User: How does a nanobody grip a patch of β-strands and loops where greasy side chains lie among glutamines and glutamates? It has to cover the nonpolar groups while leaving the polar ones with partners. My target is translation initiation factor 5A from Methanothrix thermoacetophila.

Target: MKEQVEIRTLKEGRYIIIDDEPCIIKSIAHSKPGKHGAAKARIDAIGIFDNQKRSIVAPVTTKVYAPIVERKTGQVLSVGETSVQLMDLKDYTTIDVPITEDMKPKLEPGKEVAYLSSMGKVKMDIR

Starting nanobody: QVQLQESGGGLVQPGGSLRLSCAASGYISGIVISNWVRQAPGEGREWVSGINEDGGRPYYADSVKGRFTIARDNVKNTLYLLMDSLKSDDTAVYYCARTRRDVVTGSFEIYWGQGTQVTVSS

Predicted starting complex, target first:
Amino acid sequence: MKEQVEIRTLKEGRYIIIDDEPCIIKSIAHSKPGKHGAAKARIDAIGIFDNQKRSIVAPVTTKVYAPIVERKTGQVLSVGETSVQLMDLKDYTTIDVPITEDMKPKLEPGKEVAYLSSMGKVKMDIR
Amino acid sequence: QVQLQESGGGLVQPGGSLRLSCAASGYISGIVISNWVRQAPGEGREWVSGINEDGGRPYYADSVKGRFTIARDNVKNTLYLLMDSLKSDDTAVYYCARTRRDVVTGSFEIYWGQGTQVTVSS
Repeated sequence: MKEQVEIRTLKEGRYIIIDDEPCIIKSIAHSKPGKHGAAKARIDAIGIFDNQKRSIVAPVTTKVYAPIVERKTGQVLSVGETSVQLMDLKDYTTIDVPITEDMKPKLEPGKEVAYLSSMGKVKMDIR
Repeated sequence: QVQLQESGGGLVQPGGSLRLSCAASGYISGIVISNWVRQAPGEGREWVSGINEDGGRPYYADSVKGRFTIARDNVKNTLYLLMDSLKSDDTAVYYCARTRRDVVTGSFEIYWGQGTQVTVSS
């Protein structure tokens, strides 16, 4: 569900766990305080599922966790007011995924759609 | 307990055609979506095609678009897959899967067929 990595290996667009929440990195800035100080990074990230901003400042050798984020495919079974029921097209399990009103016209029973899954959380990945 | 049975598989040459059928032993109420799924040796299941029961709109995986056609006959309670321009990569056991919604619980149930072998070999 997660892998340990050093901050030095992270780049914008990669994933990081901050405060037990899977996040996507939006920016990384590096600094090196003098010849004898370890290089530091400031990582600014946004929660994949809650859209909240998070940041961390630490030496680039610091070990952090990167979550496993899977992009999966499901078939729409029904469209509800606040969620859609999908059948996953690899394991054929049923899952409820939250939706917004702007997504509803793009959804109909039988249609193949993408969704993200990480750390027990899911969200639609409609473009 | 309603059972699904596929038929129409077999050995064909590349470029050939087959018509798969999926019959039910009885009536299944509340079918919302019917699918064809295939499994090649040593691989996981691959979704091939689906058709929603309301309006009959078909959907296809990219790997079969333009070559396969899904159809249903509600009078005969039969699901079909017409396969044209077959390739060696289409070799697999083909399963039908019919998904119903239980009117009482709202839960979805999937009825799986027994499978029929399709082999595309020169």

Model: The structures and binding effects here are computed predictions, not experimental measurements. Numbering runs sequentially along each chain, without an antibody scheme.

In the binder's CDR1, I33 rests against target Q75, L77, P109 and G110, and N35 hydrogen-bonds to target Q75. In CDR2, N52 bonds to the backbone of target P109, while R57 forms a salt bridge and Y59 a hydrogen bond with target E108. In CDR3, F108 covers target L77 and Q85, and I110 meets target M87. Framework V37, R45 and W112 gather around target Y92, and W47 lies against target L89 and E112.

User: For the first trial, does combining G50E, N52W and Y59N hurt binding?

Model: Yes, predicted binding falls sharply, so the starting design stays. Binder G50 only grazes target Q75, but N52 and Y59 supply both packing and hydrogen bonds around target E108 and P109. The variant has no reliable pose. Crowding CDR2 while disturbing those bonds is a plausible cause.

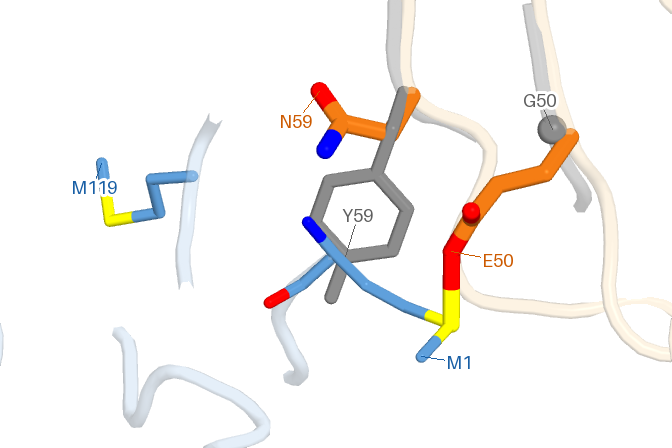
Y59N and G50E near target M1 and M119, with the old binder overlaid on the new pose, old side chains gray, new ones orange and target residues blue. In every panel, a dashed line is a polar contact in that particular model; the text counts only contacts that most of the models share.

User: What do G50S, R101Q and F108I do to recognition of the target?

Model: Recognition is predicted to suffer badly, and the variant cannot be placed with confidence. Binder G50 and R101 are marginal contacts, so suspicion falls on F108: isoleucine may not cover target L77 and Q85 as a flat ring does. The three effects are not separated, though.

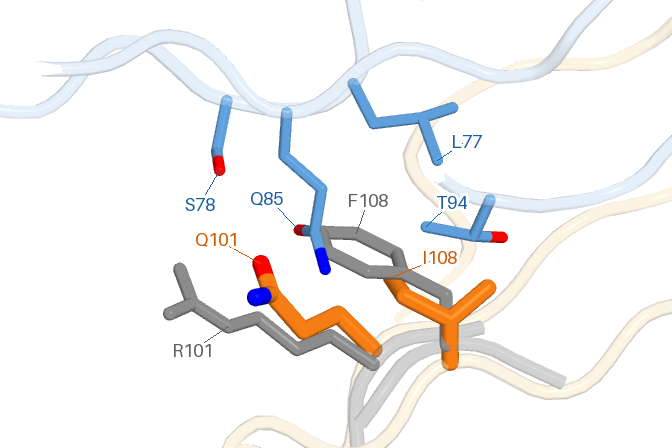
F108I and R101Q with target L77, S78, Q85 and T94.

User: I'm thinking about R57Y, F108Y and I110Q. Worth it?

Model: Probably not; a large drop in binding is predicted. The substitutions remove the charge that pairs with target E108 and add polarity to the side chains covering target L77 and M87. Either could matter, but the new contacts are too uncertain to tell.

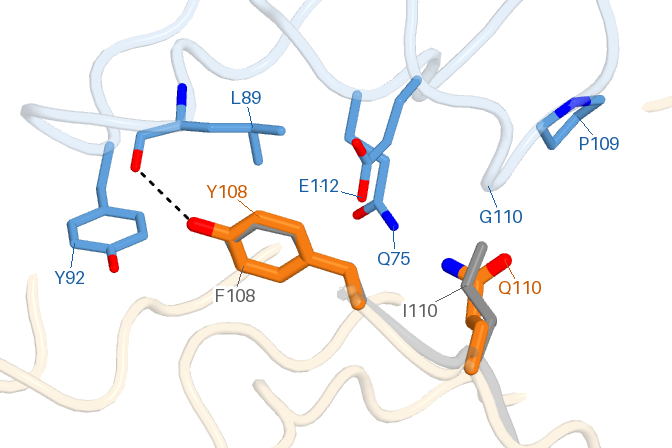
F108Y and I110Q, overlaid in the new pose, with target Q75, L89, Y92 and E112.

User: For I33L, N35T, F108S and I110M, which way does binding move?

Model: Steeply downward in the prediction, with no dependable pose. All four original binder residues touch the target. Threonine may be too short to keep the bond to target Q75, and serine offers little to replace the ring on target L77.

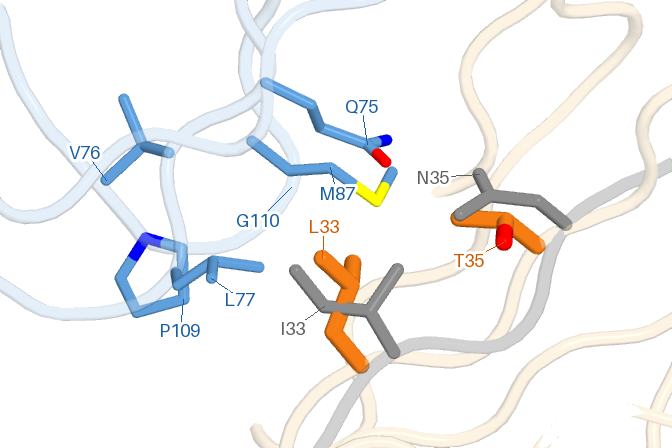
I33L and N35T with target Q75, L77, P109 and G110.

User: Where does a variant with I33K, R57Y, Y59E and F108L stand against the best design so far?

Model: Far behind the starting design in predicted binding. Lysine puts a charge where binder I33 provides nonpolar packing, and target E108 loses both partners, one to a glutamate that could repel it. That is inference from the old contacts, since no clear new arrangement emerges.

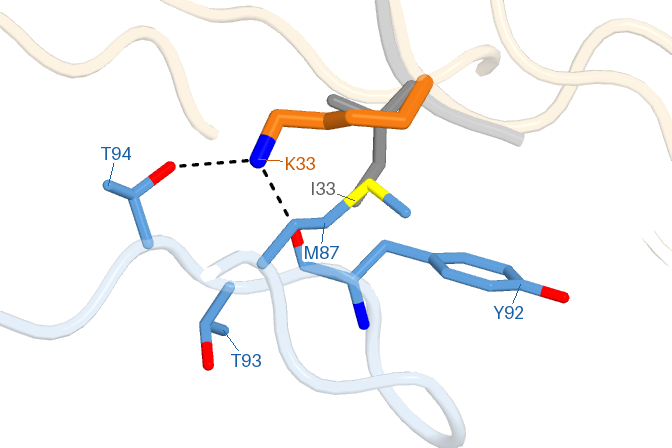
I33K, overlaid in the new pose, with target M87, Y92, T93 and T94.

User: Is the set S29P, I33V, R57S and S107K an upgrade?

Model: No, it is a large predicted downgrade, and its placement is uncertain. Binder S29 and S107 have no lasting contacts to lose, and valine trims I33 by one carbon. Serine cannot keep binder R57's salt bridge to target E108, making that loss a reasonable suspect.

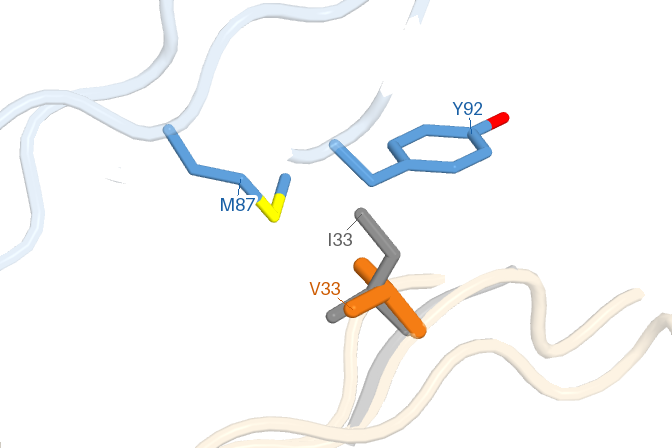
I33V, overlaid in the new pose, with target M87 and Y92.

User: Do I33V, S34A, T99I and I110K together hurt binding?

Model: No, they are predicted to help, and all four enter the best design so far. Binder T99 only brushes target L77 and M87, whereas I99 packs against both, plausibly because a larger hydrocarbon suits leucine and methionine better than a hydroxyl does. Binder K110 keeps the contact with target M87 and adds a hydrogen bond to target T94, fitting lysine's greasy stem and polar tip.

Binder V33 lets go of target L77 but keeps its other neighbours, and position 34 makes no steady contact either way. No single substitution can take the credit.

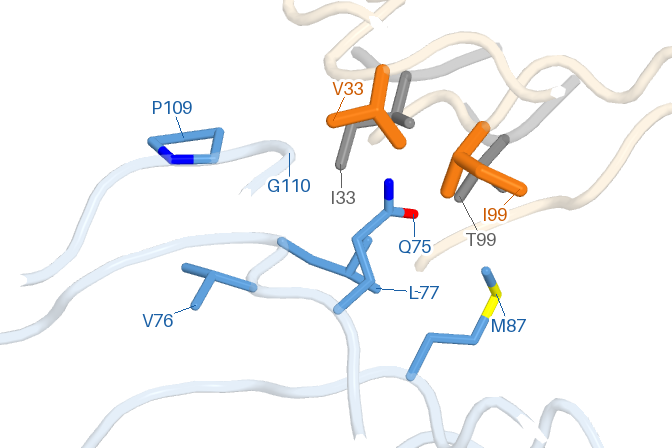
I33V and T99I with target Q75, L77, M87 and P109.

User: How do V32M, Y59R, R101N and F108K affect recognition?

Model: Modelled recognition suffers greatly, and the binder adopts a different pose. Binder Y59's contacts with target E108, G110 and K111 give way to R59 resting on target P109. Binder F108 covers target L77, Q85 and T94, but K108 instead lies against target I95 and pairs with target D91, close to the like charge of target K72. The faint contacts of binder positions 32 and 101 vanish. A new salt bridge apparently cannot make up for what is lost.

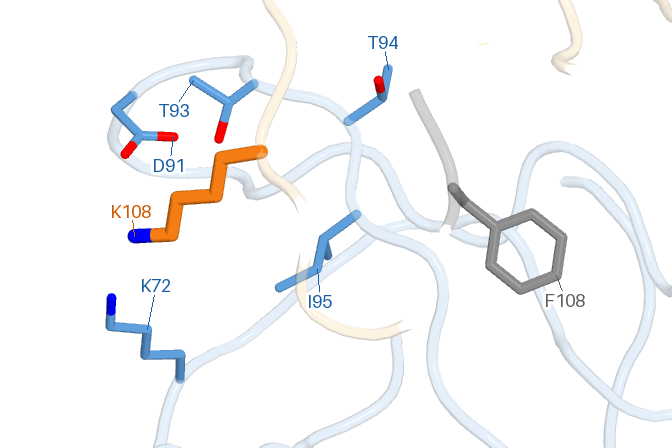
F108K, overlaid in the new pose, with target K72, D91 and I95.

User: What about N35H with Y59H? Worth trying?

Model: Probably not; binding is expected to fall a long way, and no trustworthy pose appears. Histidine can form hydrogen bonds, but its shape and reach may not reproduce those from binder N35 to target Q75 or from binder Y59 to target E108.

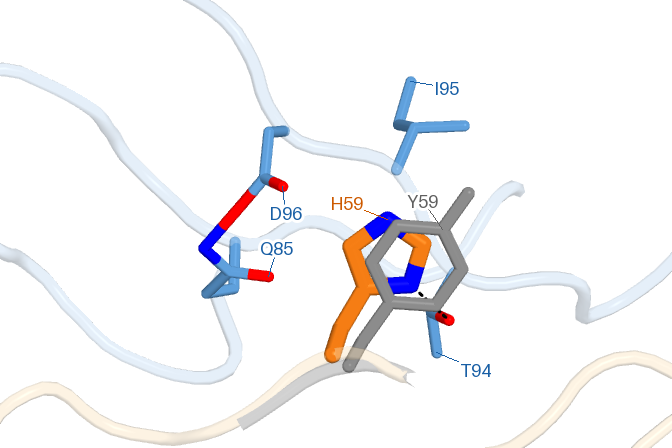
Y59H, overlaid in the new pose, with target Q85, T94, I95 and D96.

User: Give the direction of any change in binding for S29P, G55S and V103A.

Model: Upward: predicted binding improves, making this the best design so far. None of these binder positions holds a steady target contact before or after, so contacts do not explain the gain. An effect on loop shape is possible.

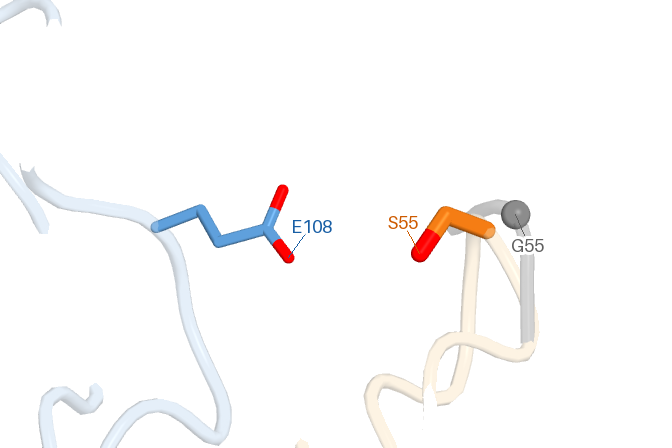
G55S with target E108.

User: Where does N52L with I99M stand relative to that design?

Model: Far behind it, by prediction, with no settled pose. Leucine's side chain cannot make binder N52's hydrogen bond to the backbone of target P109. Flexible methionine may also fit target L77 and M87 less well than binder I99 does.

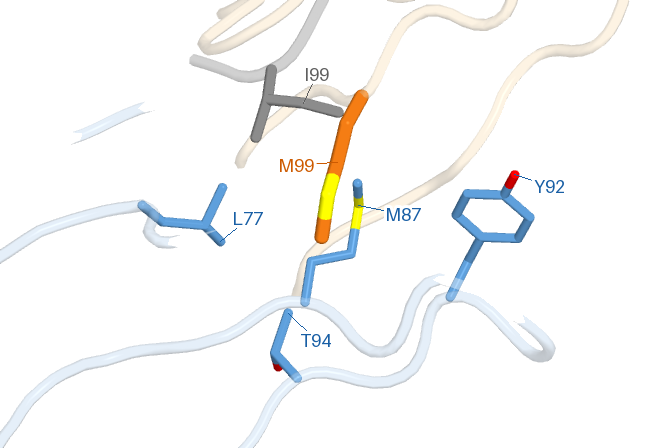
I99M with target L77, M87, Y92 and T94.

User: Is D102G with K110Q an upgrade?

Model: Yes, a slight predicted upgrade, and both are carried forward. Binder position 110 trades its contacts with target M87 and T94 for a hydrogen bond to the backbone of target Y92, a natural partner for glutamine's amide. Binder position 102 makes no steady contact in either form, but the backbone of binder G106 gains a bond to target Q85. Glycine at 102 might let CDR3 adjust, though this trial does not isolate that.

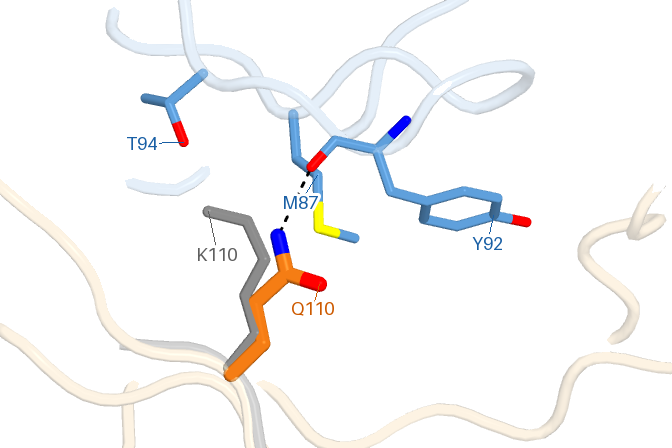
K110Q with target M87, Y92 and T94.

User: Does adding N35H, Y59W and F108T hurt?

Model: Yes, it severely hurts predicted binding and leaves the pose unresolved. Binder N35's bond to target Q75 is put at risk, tryptophan lacks Y59's hydroxyl for target E108, and threonine probably covers less of target L77, Q85 and T94 than phenylalanine does.

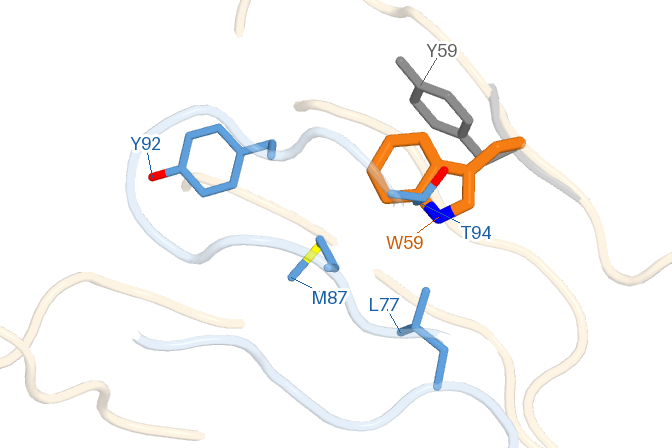
Y59W, overlaid in the new pose, with target L77, M87, Y92 and T94.

User: I wonder how recognition responds to V32L, N35Q and R101Y.

Model: It is predicted to suffer heavily. Binder V32 and R101 only skim the target, while N35 bonds to target Q75. Glutamine keeps the amide but adds a carbon, which may misplace it. Without a credible pose, added bulk at the other two positions remains an alternative explanation.

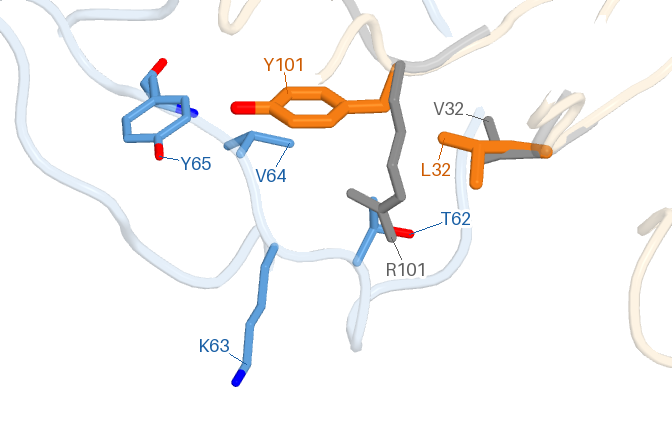
R101Y and V32L, overlaid in the new pose, with target T62, K63, V64 and Y65.

User: Are S55G, I99T, G102D and Q110I worth making?

Model: Probably not; computed binding drops steeply, with no reliable placement. These reversions remove the isoleucine lying against target L77 and M87 and the glutamine bonded to target Y92. Yet the starting design docks with all four restored residues, so their effect seems to depend on the surrounding sequence.

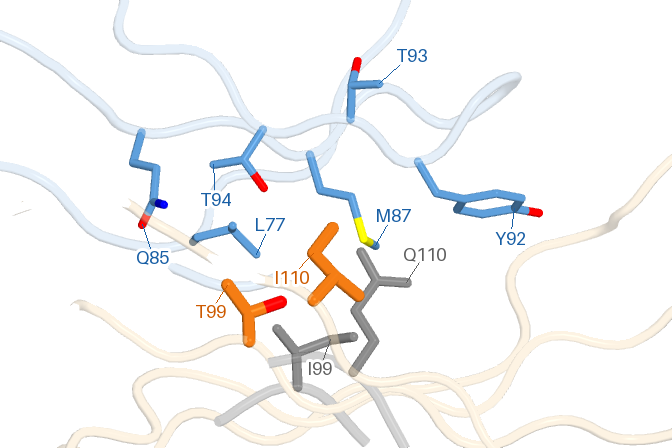
Q110I and I99T with target L77, M87, Y92 and T94.

User: Which direction does binding take with V32W and G50Q?

Model: Sharply downward, as modelled. Binder V32 lightly touches target L77 and P109, and binder G50 just reaches target Q75. Larger side chains may simply lack room there, although the pose is too uncertain to confirm it.

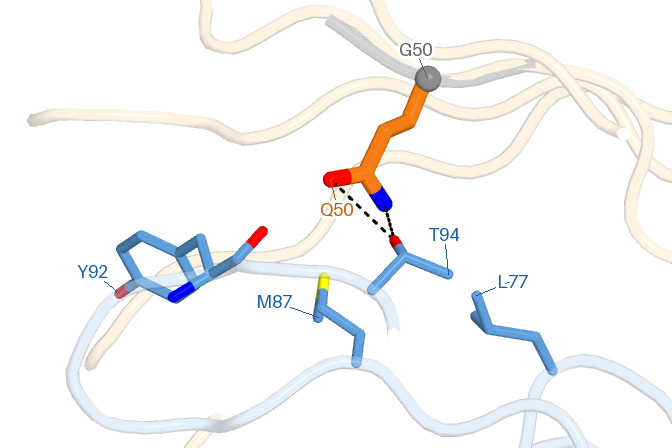
G50Q, overlaid in the new pose, with target L77, M87, Y92 and T94.

User: Which design is best overall?

Model: The one from the D102G and K110Q trial, predicted to bind far better than the start and with a confidently modelled interface. Relative to the start, it carries S29P, I33V, S34A, G55S, T99I, D102G, V103A and I110Q.

Final nanobody: QVQLQESGGGLVQPGGSLRLSCAASGYIPGIVVANWVRQAPGEGREWVSGINEDSGRPYYADSVKGRFTIARDNVKNTLYLLMDSLKSDDTAVYYCARIRRGAVTGSFEQYWGQGTQVTVSS

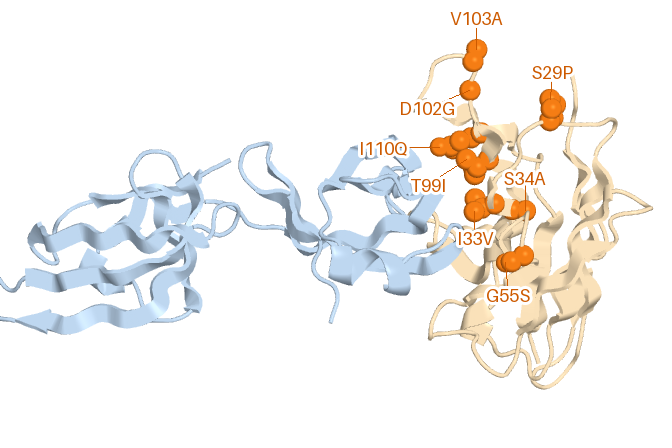
The whole final complex, with the target pale blue, the binder pale orange and side chains that differ from the start as orange spheres.

User: So what does this target want from a binder?

Model: The predictions favor nonpolar cover surrounded by well-placed polar partners. The cover comes from branched binder I99 on target L77 and M87, aromatic binder F108 on target L77, Q85 and T94, and compact binder V33 on target Q75 and P109. Framework V37, R45, W47 and W112 hold target Y92, though no trial varies them.

For polar partners, the predictions favor short amides at binder N35 and N52, facing target Q75 and the P109 backbone, and binder R57's charge and Y59's phenol at target E108. Binder position 110 accepts lysine or glutamine in the improved designs, each making a hydrogen bond.

They disfavor replacing binder N35, N52, R57, Y59 or F108, enlarging V32 or G50, or changing R101. Every such variant fares far worse, but each carries several substitutions, so these are cautions about combinations. Indeed, I33V and S29P both appear in a losing trial and in the best design.